A minibinder against septicolysin

The target was septicolysin from Negativicoccus succinicivorans.

Target sequence: MKLAEALITRKEMYRKLSQLAERIQKNIIVQDGDEPVEDPNALMPELETLSQAITELVQRINATNASTRLENGMTIAQALAKRDELIRLAGFFRSFADMGREGQVERYSKSEIKRVCTIDVAATEHKADALAKDARELDMAIQALNWQVEL

Starting binder: NALERLKQAHKDYIDFWIDGVSRLNKAAASGDPNLAELEAQFYVQLEQYEDQLDDAQIEFIRAESQ

All structures and binding effects described here were predicted by a model, and experiments might show otherwise.

Step 1. Together, W17→V and K26→T in the binder's first helix were predicted to impair binding severely. Tryptophan had rested against target R83 and I87, whereas valine only grazed I87. Lysine had stretched along target S95, D98 and M99, forming salt bridges with D98 and E102; threonine merely hydrogen-bonded to S95. Both replacements sacrificed reach, and either could have been responsible. The starting design remained the current lead.

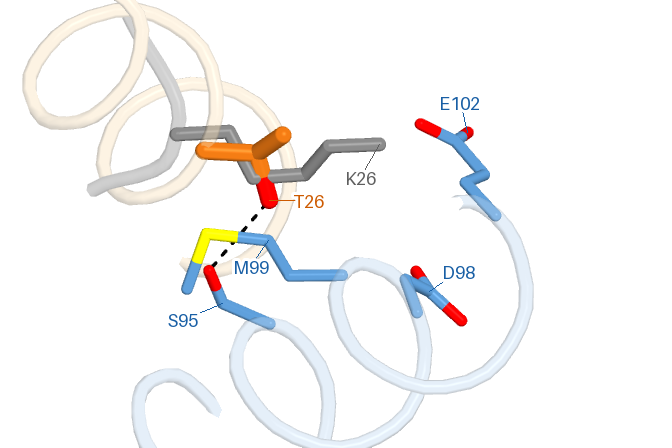
K26→T beside target S95, D98, M99 and E102, with the old side chain in gray, the new one in orange and target residues in blue. Each close-up shows one of several predicted models, with close polar atoms joined by dashes; a bond that most other predictions lack is treated as absent in the text.

Step 2. D51→N, in the second helix, was expected to reduce affinity and was discarded. Aspartate had formed salt bridges with target K11 and R15, while asparagine made only faint contact with them. Because the two side chains are nearly the same size, the result pointed to a need for negative charge here.

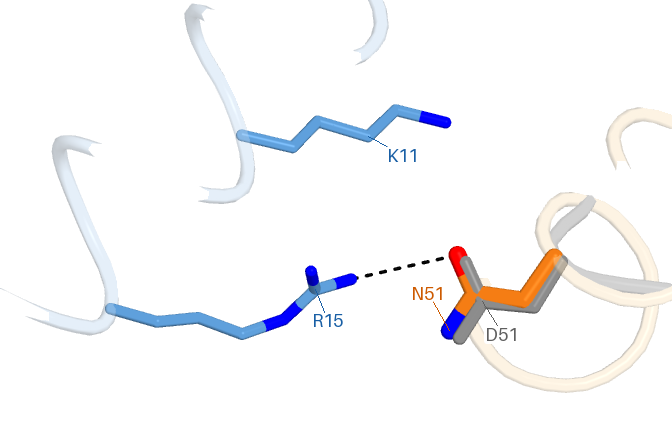
D51→N with target K11 and R15.

Step 3. A variant carrying N25→G and K26→Y was predicted to bind far worse and was dropped. Glycine gave up asparagine's contact with target F92, and it also tends to destabilize helices. Tyrosine lay against target M99 and hydrogen-bonded to E102 but could not replace the lysine's two salt bridges. Lost charge pairing was a plausible contributor, as in step 1, though neither step isolated it.

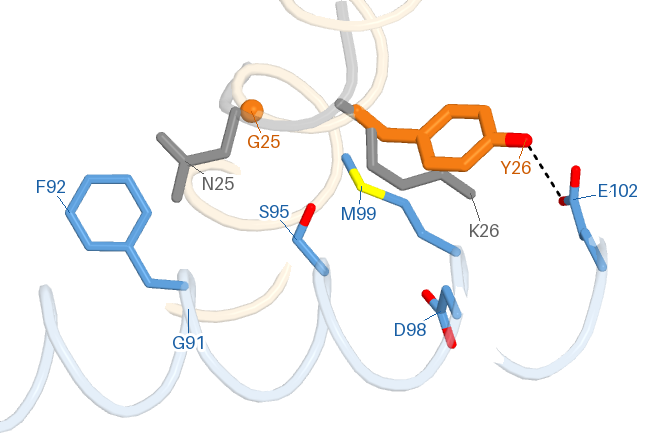
N25→G and K26→Y near target F92, S95, D98, M99 and E102.

Step 4. Q57→V was predicted to be damaging, leaving the current lead unchanged. From the second helix, glutamine had hydrogen-bonded to target Q143 and W147 while lying against the tryptophan. Valine, shorter and nonpolar, only brushed target I8 and W147. Binder I58 gained contact with I8, apparently too little to offset the missing hydrogen bonds.

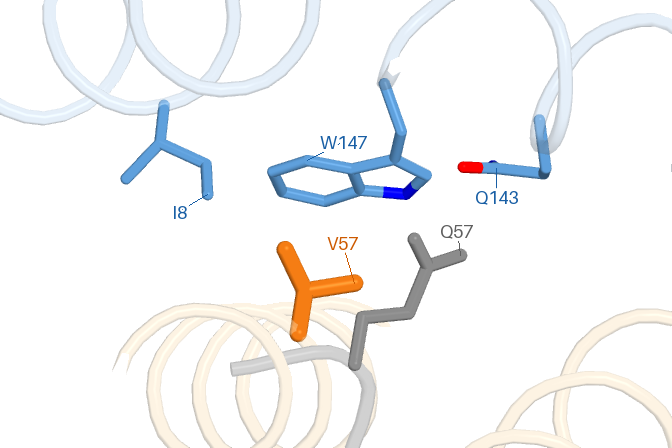
Q57→V among target I8, Q143 and W147.

Step 5. The combination of Y13→R, E50→W and Q57→Y was predicted to impair binding and was not kept. Arginine formed a salt bridge with target D139, which the original tyrosine had scarcely reached, but also brought positive charge near target R83. Tryptophan forfeited the glutamate's salt bridge to target K11. The new tyrosine contacted target Q143 and W147 without glutamine's hydrogen bonds. Binder L53 gained contact with Q143, while binder E47 and D51 lost their bridges to target R15. The polar losses probably outweighed the gains.

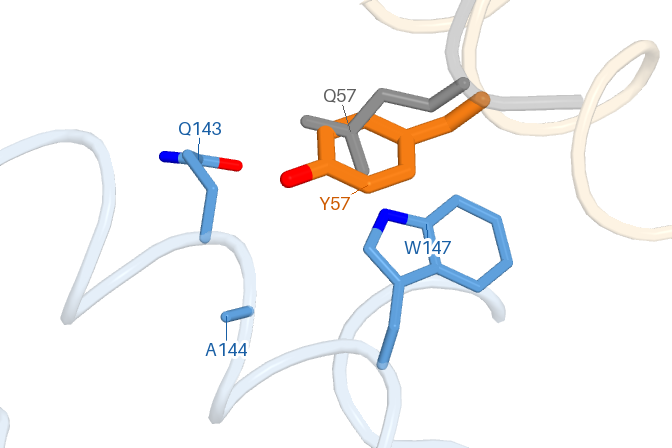
Q57→Y beside target Q143, A144 and W147.

Step 6. With I58→L, the binder was predicted to bind worse, so isoleucine stayed. Leucine preserved the second helix's contact with target W147 and added one with I8. The contacts did not explain the decline, a reminder that touching more residues need not mean fitting better.

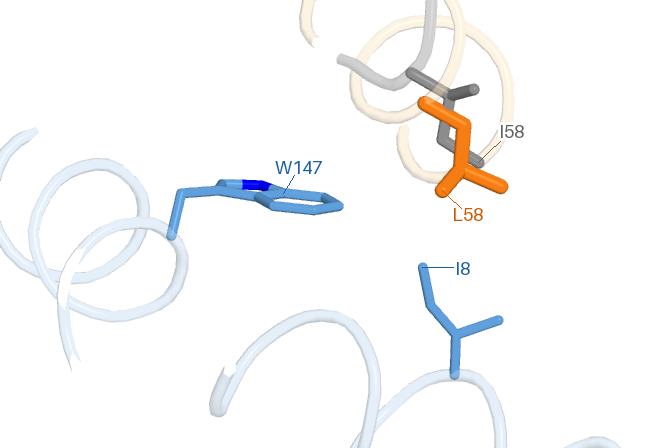
I58→L with target I8 and W147.

Step 7. V21→I was predicted to be tolerated, with essentially no change in binding, and the current lead kept its valine. Both side chains sat against target G91 from the first helix, so the extra carbon seemed to find no new partner.

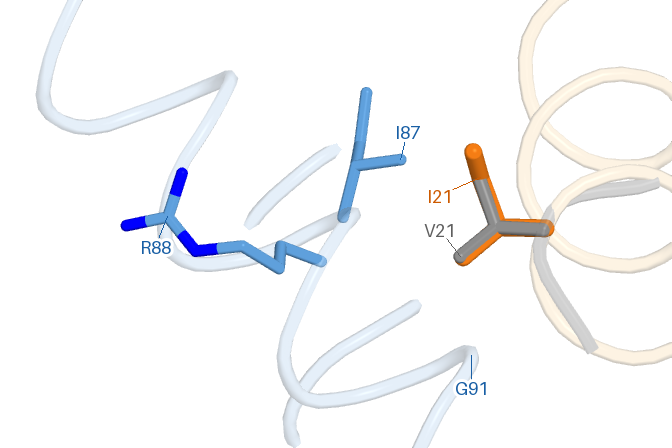
V21→I near target I87, R88 and G91.

Step 8. Paired, D15→E and D54→I were predicted to improve binding, and this variant became the current lead. In the first helix, the longer glutamate formed a salt bridge with target R94, where aspartate had paired with R136. In the second, isoleucine retained contact with target I8 but surrendered a bridge to K11. A hydrocarbon side chain may have suited I8 better, particularly with other binder acids nearby to serve K11, but the two mutations could not be credited separately.

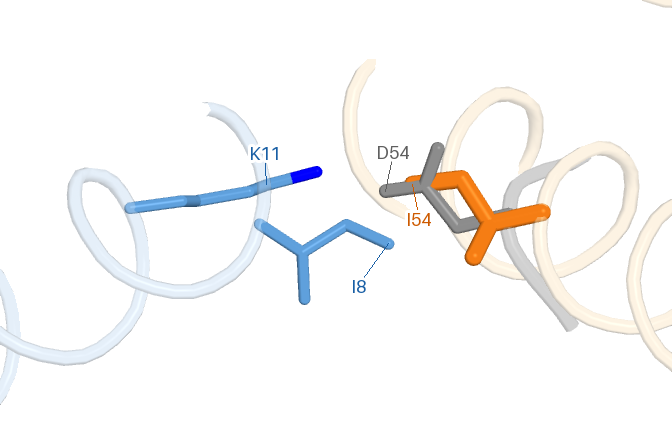
D54→I beside target I8 and K11.

Step 9. W17→F, D51→E and Q57→L together were expected to reduce affinity sharply and were rejected. The model could not place this binder reliably, so its new contacts were unknown. The original residues had supplied contact with target R83 and I87, salt bridges to K11 and R15, and a hydrogen bond to W147, respectively. Although two of the mutations were chemically conservative, all three altered established points of attachment.

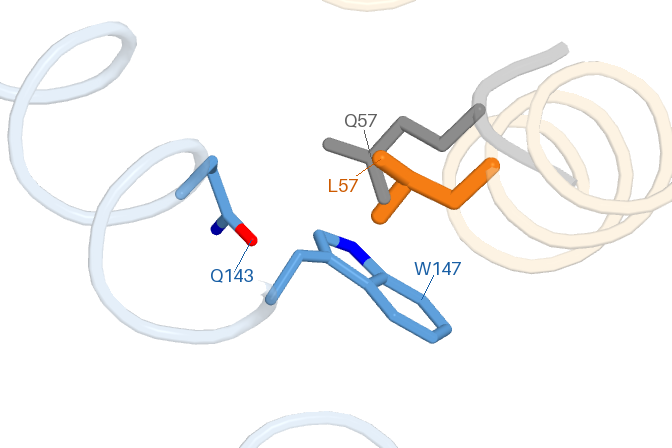
Q57→L with target Q143 and W147.

Step 10. V21→L was predicted to be advantageous and joined the current lead. The side chain's contact moved from target G91 to I87. Leucine branches farther from the backbone than valine or isoleucine, which may have let it meet this hydrophobic neighbor. Since isoleucine had made no difference in step 7, shape appeared to matter more than size.

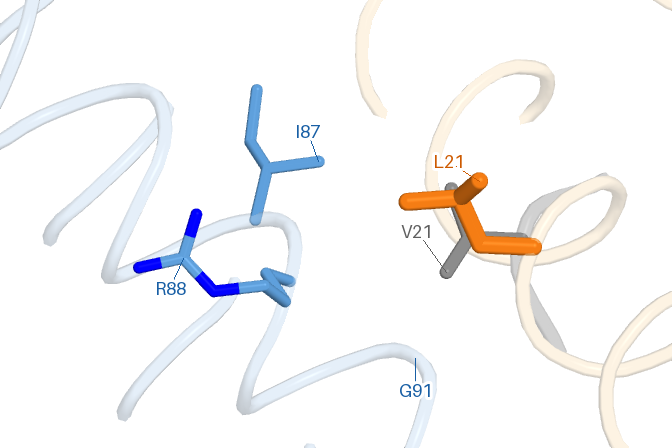
V21→L near target I87, R88 and G91.

Step 11. H10→S was predicted to leave binding about the same and was not adopted. Histidine, in the first helix, had lain against target R136, D139 and M140 and hydrogen-bonded to D139. Serine instead bonded to target Q143. Meanwhile, binder E15 gained a salt bridge to target R136, and binder Q57 settled against Q143. These adjustments may have compensated for the missing ring.

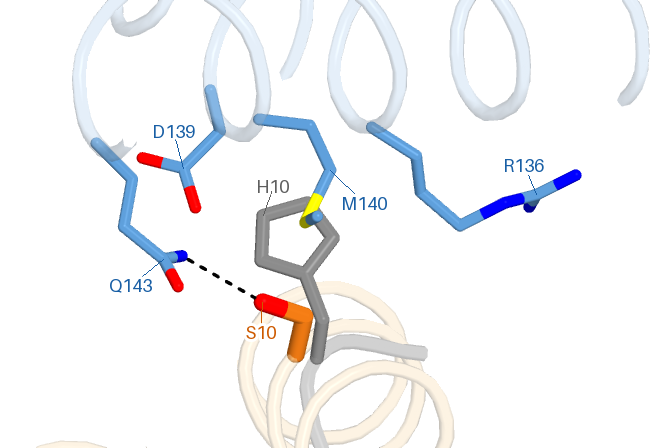
H10→S among target R136, D139, M140 and Q143.

Step 12. Combining H10→N, W17→E and I54→D was predicted to be very damaging, and the current lead stood. Asparagine kept the hydrogen bond to target D139 and contact with M140 but lost R136. Glutamate still touched target I87, though not R83, and aspartate restored the bridge to K11. Despite some gains elsewhere, binder Q57 lost its hydrogen bond to target W147, and binder I58 shifted from W147 to I8. Placing acids against target I87 and I8 was a likelier cause than losing the histidine, which had seemed dispensable in step 11.

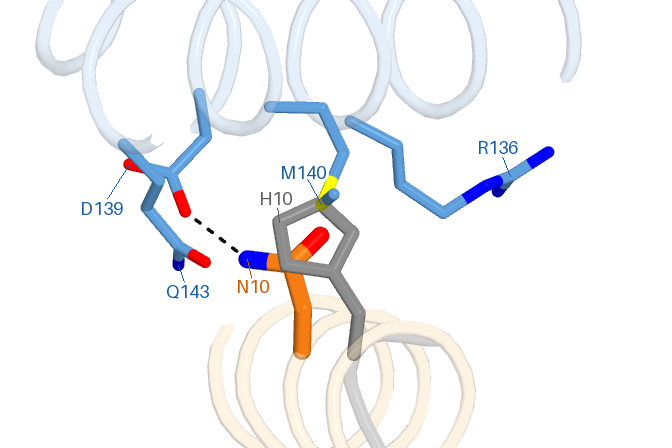
H10→N among target R136, D139, M140 and Q143.

Step 13. The variant with A29→R and I61→T was predicted to bind much worse and was set aside. Arginine leaned on target M99, which alanine had only skimmed, while binder K26 lost its own contact there. Near the end of the second helix, polar threonine largely let go of target W147. Competition for M99 or poorer hydrophobic cover of W147 could have accounted for the result.

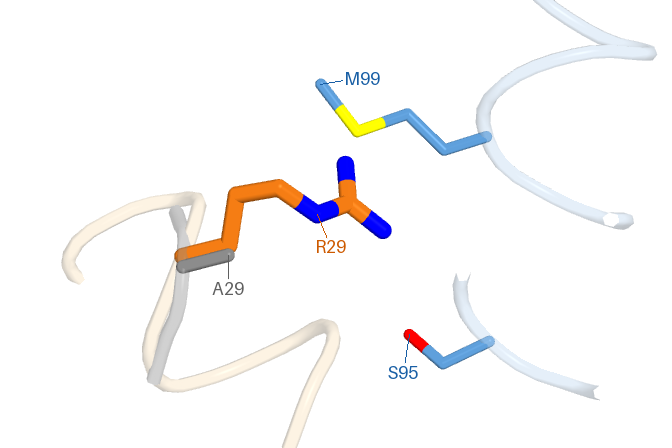
A29→R near target S95 and M99.

Step 14. W17→R, I18→V and S65→E were together predicted to impair binding greatly, and none was retained. Arginine kept contact with target I87 and formed a salt bridge with D84, but sat close to the likewise positive R83. Valine still met target I87, A90 and R94 but fell short of A132. Neither serine nor glutamate at binder position 65 engaged the target consistently. Repulsion and thinner hydrophobic contact were both plausible causes.

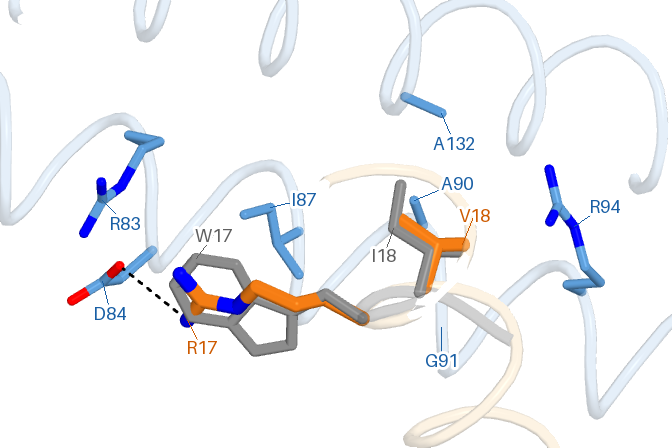
W17→R and I18→V near target R83, D84, I87, A90, R94 and A132.

Step 15. Introducing Y13→G, E50→K and I54→T was expected to reduce affinity substantially, so the current lead was kept. Glycine removed a marginal contact with target D139 and may have loosened the first helix. Lysine lost the salt bridge to target K11, making a backbone hydrogen bond with R83 instead. Threonine left target I8 and only grazed K11. Binder D19 also lost its bridge to target R94, suggesting that the disturbance spread across both helices.

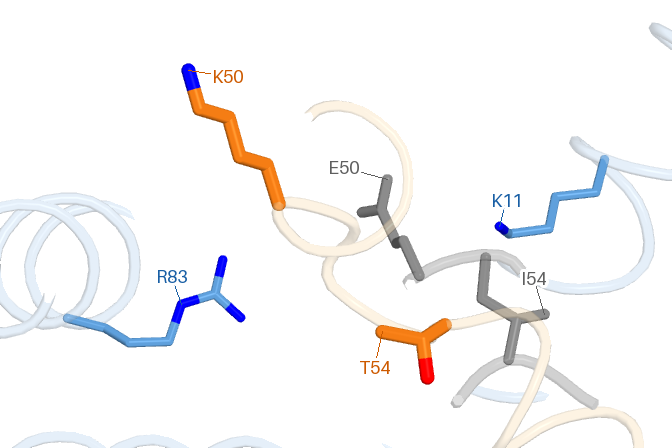
E50→K and I54→T with target K11 and R83, the old binder overlaid on the new pose.

Step 16. E47→D, L53→Y and I61→V, all in the second helix, were predicted to improve binding and were carried forward. Aspartate formed salt bridges with both target K11 and R15, where glutamate had bridged only R15. Leucine had lacked a consistent partner, but tyrosine hydrogen-bonded to target D139 and lay against Q143. Valine maintained hydrophobic contact with target W147. Binder I58 gained contact with target I8, while binder Q57 lost a hydrogen bond to Q143 and binder H10 fitted less closely against D139. The new polar links offered a reasonable explanation, although no mutation was tested alone.

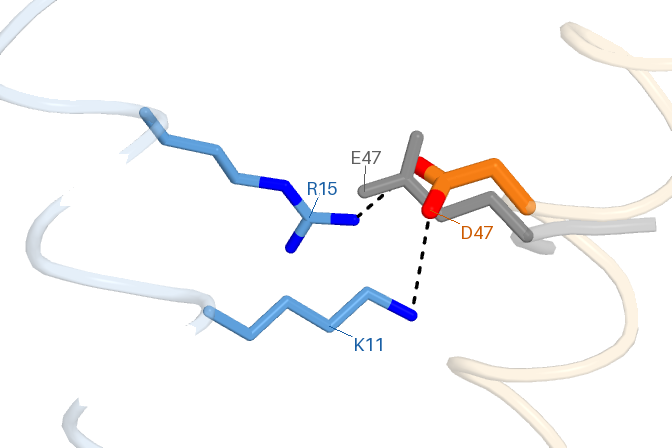
E47→D with target K11 and R15.

The best design combined D15→E, V21→L, E47→D, L53→Y, D54→I and I61→V. It was predicted to bind far better than the starting design, and its interface was modelled with confidence.

Final binder: NALERLKQAHKDYIEFWIDGLSRLNKAAASGDPNLAELEAQFYVQLDQYEDQYIDAQIEFVRAESQ

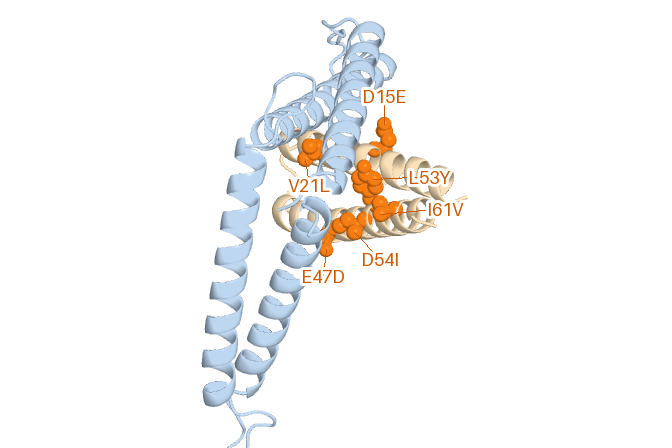
The final complex, with the target in pale blue, the binder in pale orange and side chains differing from the start as orange spheres.

For this target, the predictions favored acids facing its basic patches: binder D47, E50 and D51 at target K11 and R15, and binder E15 and D19 around target R94 and R136. They favored a long, positive side chain, binder K26, opposite target D98 and E102. Hydrophobic contact came from binder W17, I18 and L21 around target I87, and from binder I54, I58 and V61 along target I8 and W147. Hydrogen bonds from binder Q57 to target W147 and from binder Y53 to target D139 completed the preferred arrangement, while binder position 10 accepted either histidine or serine.

The clearest changes to avoid, each unfavorable in the predictions when made alone, were neutralizing binder D51, trading Q57 for valine and exchanging I58 for leucine. Evidence from combined mutations also argued against replacing binder W17, K26 or E50, putting positive charge near target R83, and using threonine at binder positions 54 and 61, where the predictions favored hydrocarbon side chains.